User: Which surface of the target, a Caulobacter DUF1493 family protein, does this nanobody cover?
Target: MSREEARDRVVAKLRELTFLKDKPIADDTEVYADLAIDGDDLEDLALWMARTFGVDVSRAELGRFAPEAGKPALGWFGLRAYKSLTVADLLDAVETKRWPAR
Starting nanobody: QVQLVESGGGSVQAGGSLRLSCAASGYTYSIKAIAWFRQAPGKGDERVAVIVTGTGATNYADSVKGRFTISQDNAKNTVYLQMNSLKPEDTALYYCASARRSGGPSGFDNWGQGTQVTVSS

A model of the two together, with the target as the first chain:
């Protein structure tokens, strides 16, 4: 599968998972900061990546990239800053077969 | 349980403005997003605007971009829809809904009863 084919599939899935249906999606688009994909939706994305591309998500620490389900989102005034996770990071994970480690 | 109560509907002449309110109560910490929908006579439901309560990110239907603004007051657990430059085609029952997650049509799991907006030419 080419990187462009993988991008098309990843972009389609991200549009399914976001409330922000008309946001532009590019390689530098942030999964949480731009698309507000967090909690159960972020978990669904990770499991879909595993099923679709064979990405190993067994050691994924999804709470580093977005609020966990049932926890408040904390940004400018909160106690936690979240790590960057971009579309490019997801496409790299398709190639390496491993969810980004941080 | 989450309860949603809309207010601020009414009649206005074309070009006018209205502000709708959606007051949330109950387990509001579970709310990930609040959206405004509208249903015009003979039309299906249209999601007009959505706000993600954690980040404040918003999204609008093309039919209302530049005219409507969704906002939140977290201290009051209330979401607003400011509607400017109203047109007769904006006439509809407006209602808010809340979601615990974004996935699919079942993502919005609590709905208000609605408030009527009528725009006369």
């Amino acid at each position: 599968m080419s990187r462009e084919e993988a991008r098309d599939r990843v972009v389609a899935k991200l549009r399914e998972l976001t409330f922000l249906k008309d946001k532009p999606i590019a390689d530098d688009t942030e999964v949480y900061a731009d698309l507000a994909i967090d909690g159960d939706d972020l978990e669904d994305l990770a499991l879909w990546m595993a099923r679709t591309f064979g990405v190993d998500v067994s050691r994924a620490e999804l709470g580093r990239f977005a609020p966990e389900a049932g926890k408040p989102a904390l940004g400018w005034f909160g106690l936690r800053a979240y790590k960057s996770l971009t579309v490019a990071d997801l496409l790299d994970a398709v190639e390496t077969k491993r969810w980004p480690a941080r | 349980q989450v309860q949603l109560v809309e207010s601020g509907g009414g009649s206005v002449q074309a070009g006018g403005s209205l502000r709708l309110s959606c007051a949330a109560s109950g387990y509001t910490y579970s709310i990930k997003a609040i959206a405004w929908f509208r249903q015009a006579p003979g039309k299906g439901d249209e999601r007009v605007a959505v706000i993600v309560t954690g980040t404040g990110a918003t999204n609008y239907a093309d039919s209302v971009k530049g005219r409507f603004t969704i906002s939140q007051d977290n201290a009051k657990n209330t979401v607003y829809l400011q509607m400017n430059s109203l047109k007769p085609e904006d006439t509809a029952l407006y209602y808010c809904a809340s979601a615990r997650r974004s996935g699919g049509p079942s993502g919005f799991d609590n709905w208000g009863q609605g408030t009527q907006v009528t725009v006369s030419s």

Expert: It covers a loop carrying F19, L20 and D22, a patch around Y32 and A36, and an acidic stretch of D38, D40, D41 and D44. Numbering is sequential along each chain, with no antibody scheme. All structures and binding outcomes here are computed, not measured.

User: The nanobody's CDR3 meets the target through S102, which hydrogen-bonds to L17 and D41 and touches F19, G103, which grazes D41, and F108, against F19. Do S102D, G103K and F108L make it stick better?

Expert: No, predicted binding is worse, with no reliable pose. Aspartate may be repelled by the target's D41, though the replacements aren't separated.

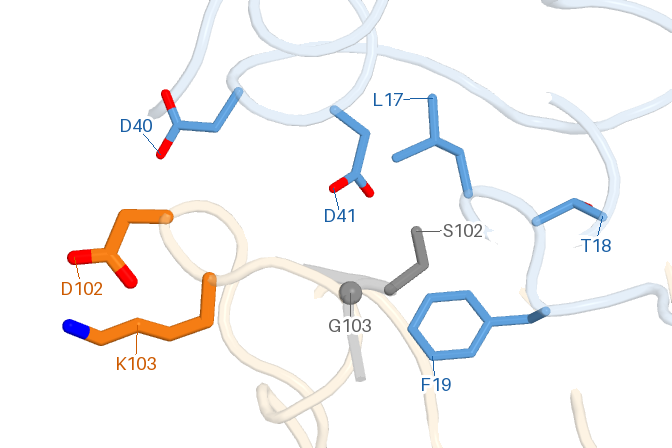
S102D and G103K overlaid on the earlier pose near target F19 and D41, with old side chains gray, new ones orange and target residues blue. Throughout, dashed lines are the polar contacts of just the one model drawn; a bond that most other predictions lack is treated as absent in the text.

User: Would S102G alone, removing that serine side chain, give a stronger or weaker candidate?

Expert: Neither; it is predicted to be equivalent. Only the backbone hydrogen bond to target D41 remains, so the hydroxyl seems dispensable.

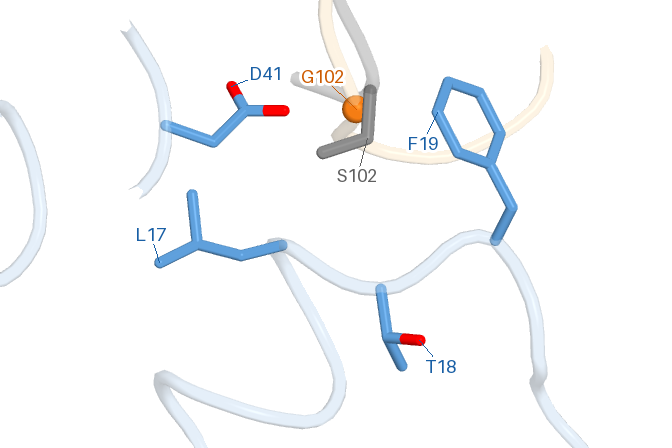
S102G beside target L17, F19 and D41.

User: Nanobody G54 grazes target A73, T55 rests on Y32, and R101 forms salt bridges with D41 and D44. Do G54K, T55S and R101H compromise recognition?

Expert: Yes, predicted recognition suffers, and the pose becomes uncertain. Mostly neutral histidine probably replaces arginine poorly against those acids, but the others may contribute.

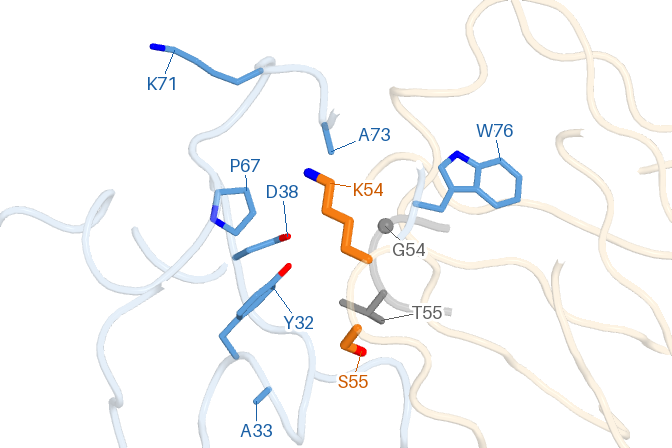
G54K and T55S near target Y32 and A73.

User: Back at the serine by target L17, F19 and D41, is S102A an upgrade?

Expert: Yes, a predicted upgrade, and it becomes the best design so far. Alanine keeps the backbone bond to D41 and nestles against L17, T18 and F19. Since glycine gives no gain, the methyl group probably supplies useful packing. Nanobody N74 also reaches target G75.

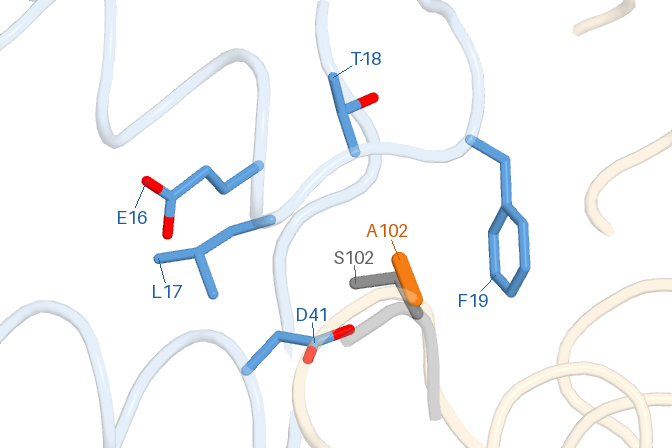
S102A against target L17, T18 and F19.

User: Nanobody G56 has no lasting target contact. Good or bad for binding: G56E?

Expert: Bad, by prediction. Glutamate finds no partner, and nanobody N74 loses target G75. The contacts don't show why; added negative charge may suit this acidic target poorly.

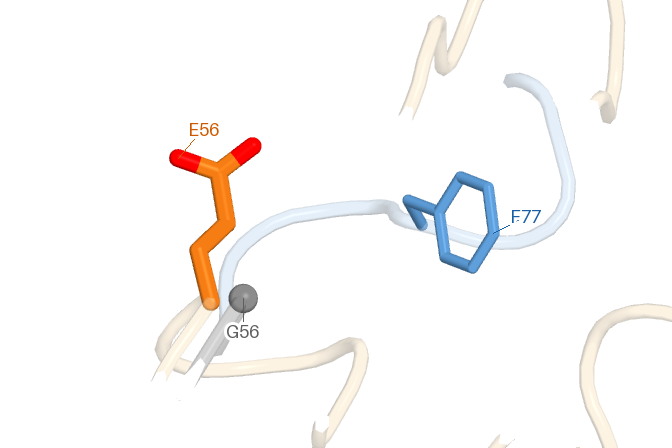
G56E near target F77.

User: In CDR2, T53 touches target W76, G54 skims Y32, and T55 leans on it. What do T53W, G54N and T55I do to engagement?

Expert: Probably nothing, so they aren't kept. N54 meets target A73 and I55 covers Y32 and A36, but W53 makes no stable contact, and nanobody Y29 and N74 lose theirs. Gains and losses may cancel.

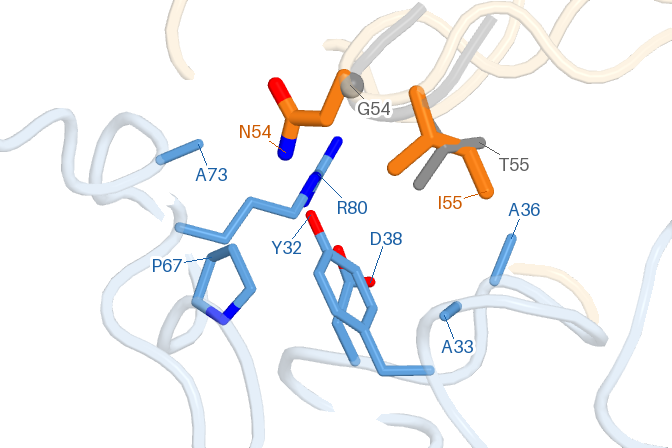
G54N and T55I near target Y32, A36 and A73.

User: Nanobody G54 skims target Y32, T58 grazes L20, and D109 touches nothing consistently. Do G54N, T58A and D109Q improve binding?

Expert: Yes, binding is predicted to improve, and all three carry forward. N54 now lies against target Y32 and hydrogen-bonds to D38 and the backbones of A36 and W76. A58 and Q109 add no contacts, though Q109 removes a negative charge. Asparagine's amide is a plausible contributor, but isn't isolated.

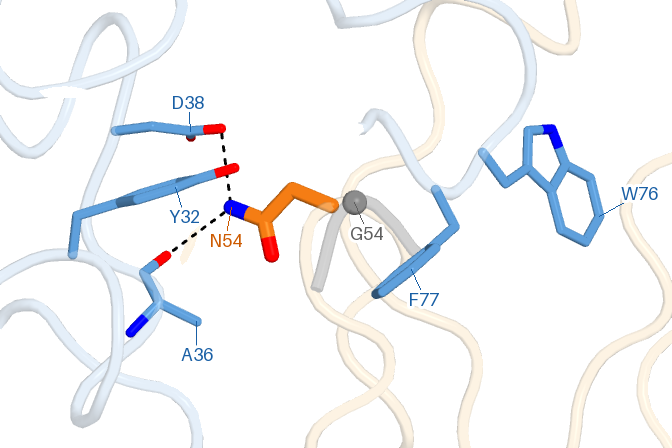
G54N among target Y32, A36, D38 and W76.

User: Nanobody T55 now covers target Y32 and A36, A58 grazes L20, and A102 sits against L17, T18 and F19. Stronger or weaker with T55N, A58L and A102N?

Expert: Much weaker, the prediction suggests, with no dependable pose. Asparagine may be too large and polar for alanine's niche, though any of the three could be responsible.

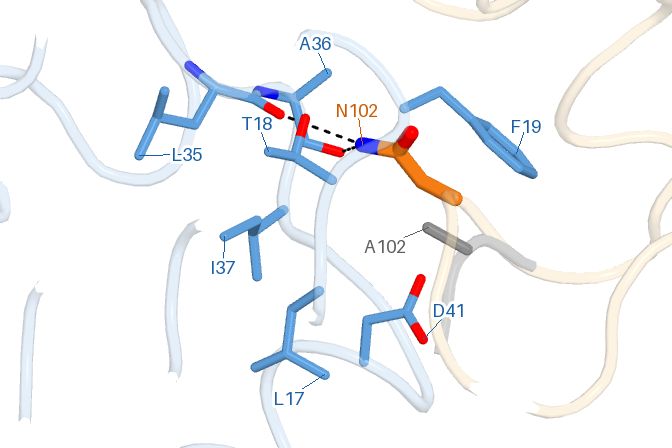
A102N near target L17, F19 and D41.

User: The nanobody's T28 backbone hydrogen-bonds to target W76, T55 covers Y32 and A36, and F108 meets F19. Do T28S, T55Q and F108L compromise recognition?

Expert: Yes, severely in the prediction. Q55 keeps the packing and bonds to Y32's backbone, but S28 and L108 lose their contacts, and nanobody N54 slips from Y32 and A36. Leucine may be too short to replace the ring against F19.

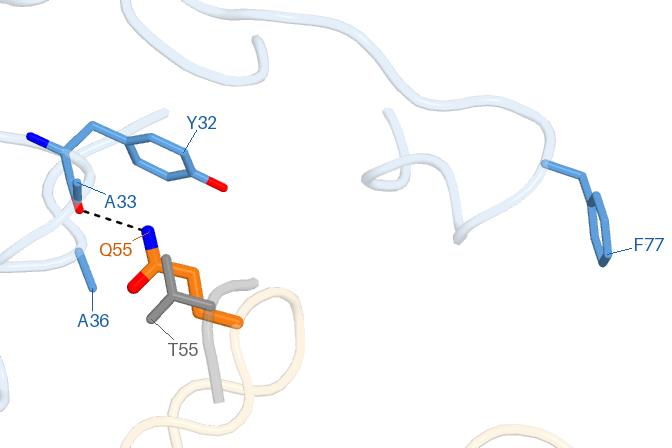
T55Q beside target Y32 and A36.

User: In CDR1, T28 bonds to target W76, K32 pairs with D38, and A33 touches F19. Is the T28R, K32H, A33I mutant an upgrade?

Expert: No, a large predicted downgrade, without a credible pose. Histidine probably gives up the salt bridge and isoleucine may crowd F19, but neither is tested alone.

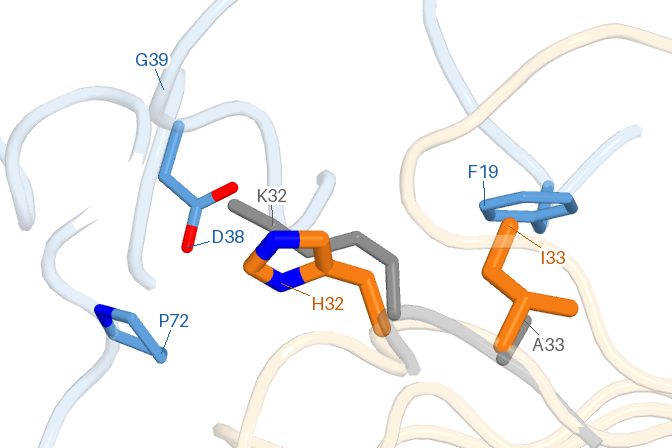
K32H and A33I overlaid on the earlier pose near target F19 and D38.

User: Nanobody A58 grazes target L20, R101 pairs with D40, D41 and D44, and G103's backbone bonds to D41. Good or bad: A58L, R101S and G103F?

Expert: Very bad, as modelled, and no clear pose emerges. Serine cannot balance that acidic cluster, a likely cost, and the two bulkier residues may add crowding.

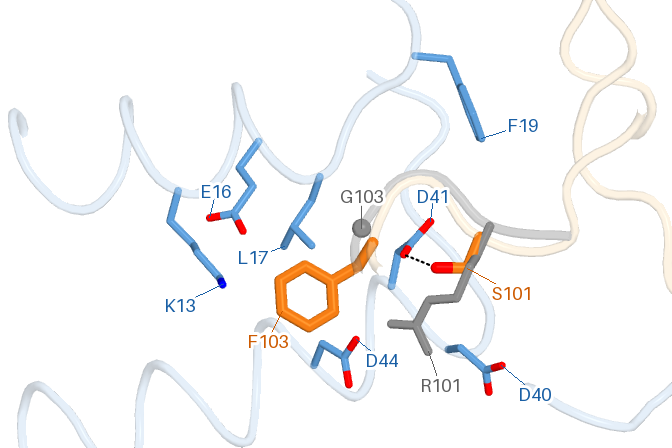
R101S and G103F near target D40, D41 and D44.

User: Nanobody A33 touches target F19, V52 meets F19, L20 and A36, and T55 covers Y32 and A36. What do A33G, V52A and T55I mean for engagement?

Expert: Probably stronger engagement, making this the best design so far. G33 and A52 only brush F19, while I55 keeps Y32 and A36. Nanobody N54 gains packing on A36, and N59 bonds to D22. Smaller residues may let the loops settle closer, with isoleucine suiting the nonpolar patch, but the credit can't be divided.

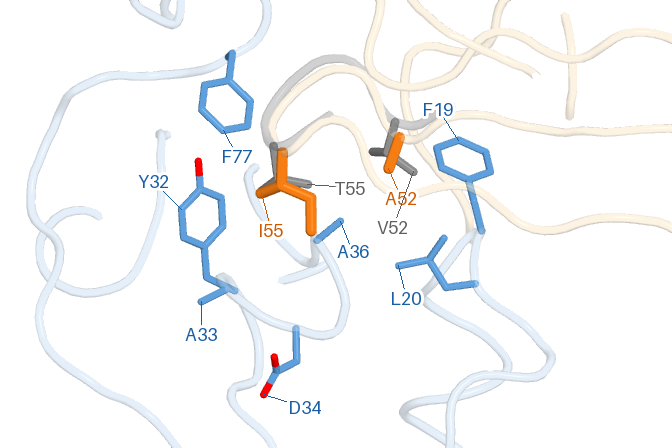
T55I and V52A near target F19, Y32 and A36.

User: Nanobody A57 touches target L20, R100 pairs with D40, and P105 has no regular partner. Do A57S, R100T and P105D tighten binding?

Expert: No, predicted binding stays roughly level, so they are dropped. S57 still touches L20, while T100 and D105 hold nothing. The lost salt bridge appears to matter little.

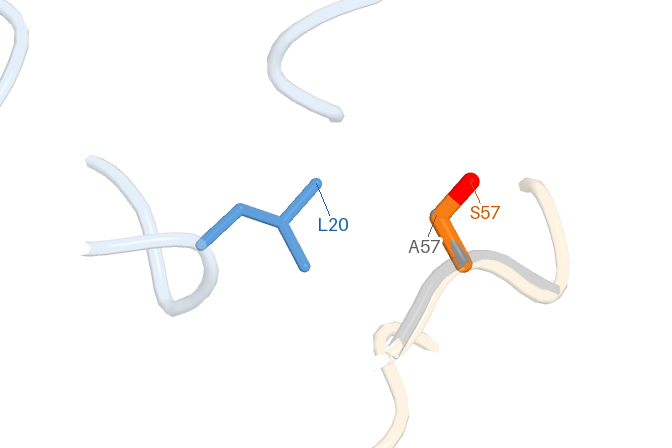
A57S beside target L20.

User: Is R100T alone, at the arginine paired with target D40, stronger or weaker?

Expert: Neither; it computes as equivalent and isn't kept. The salt bridge disappears again, perhaps harmlessly because nanobody R101 still serves the acidic stretch.

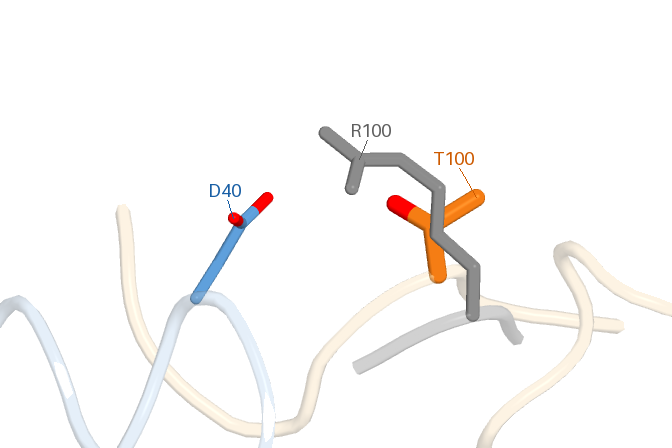
R100T near target D40.

User: Nanobody G33 brushes target F19, N54 bonds to A36 and D38, and A102 packs against L17, T18 and F19. Do G33A, N54G and A102G compromise recognition?

Expert: Yes, predicted recognition falls sharply. A33 regains F19, but G54 loses the hydrogen bonds and G102 the packing. Those losses probably dominate, consistent with the earlier gains at both positions.

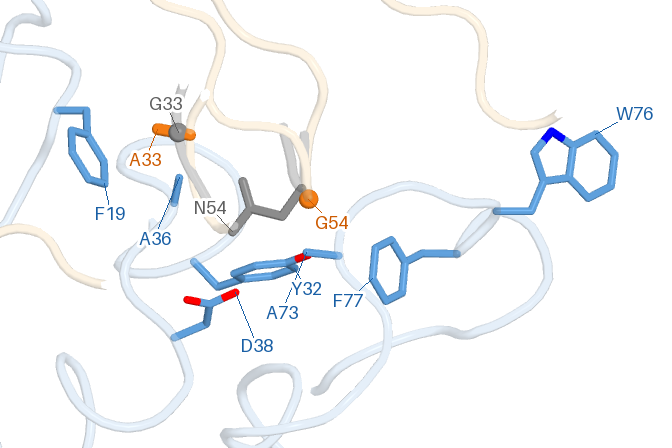
N54G and G33A near target F19, A36 and D38.

User: Nanobody N59 touches target L20 and bonds to D22, R100 pairs with D40, and R101 with D41 and D44. Are N59F, R100K and R101L an upgrade?

Expert: No, a steep predicted downgrade, with no trustworthy pose. Position 100 tolerates even threonine, so the likelier causes are leucine's missing charge or phenylalanine's inability to hydrogen-bond to D22.

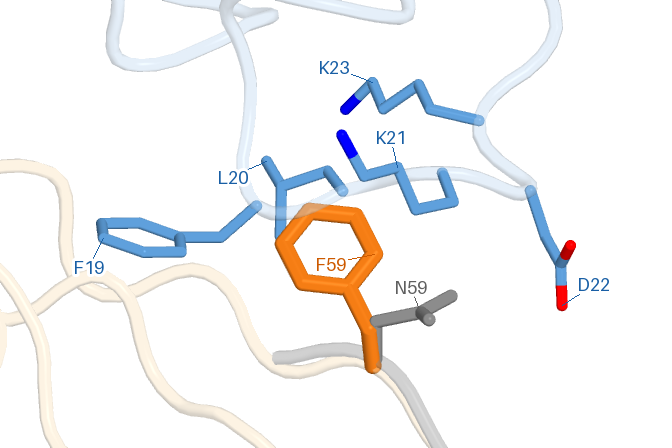
N59F overlaid on the earlier pose near target L20 and D22.

User: Which design is best overall?

Expert: The one carrying A33G, V52A, G54N, T55I, T58A, S102A and D109Q. Its predicted binding is far better than the start's, with a confidently modelled interface.
Final nanobody: QVQLVESGGGSVQAGGSLRLSCAASGYTYSIKGIAWFRQAPGKGDERVAVIATNIGAANYADSVKGRFTISQDNAKNTVYLQMNSLKPEDTALYYCASARRAGGPSGFQNWGQGTQVTVSS

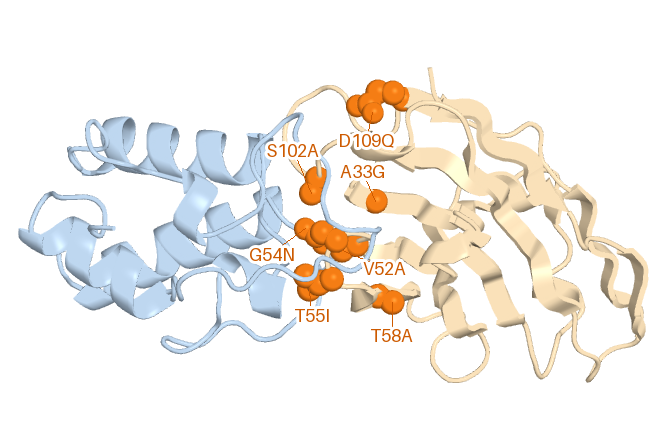
The final complex, target pale blue and nanobody pale orange, with changed side chains as orange spheres.

User: What does this target want from a binder?

Expert: The predictions favor nonpolar packing around target F19, from nanobody V50, A99, F108 and especially a small alanine at 102, with room left at 33 and 52. They favor asparagine at 54, bonding to target A36 and D38, and accept isoleucine at 55 over Y32. Nanobody N59 and K65 provide polar partners for target D22, while K32 and R101 bring positive charge to the acidic stretch; R100 is dispensable.

They disfavor glutamate at 56. They also argue against losing the charge at 32 or 101, shrinking F108, or adding bulk at 33, 102 or 103, though those lessons come from combined replacements and are less certain.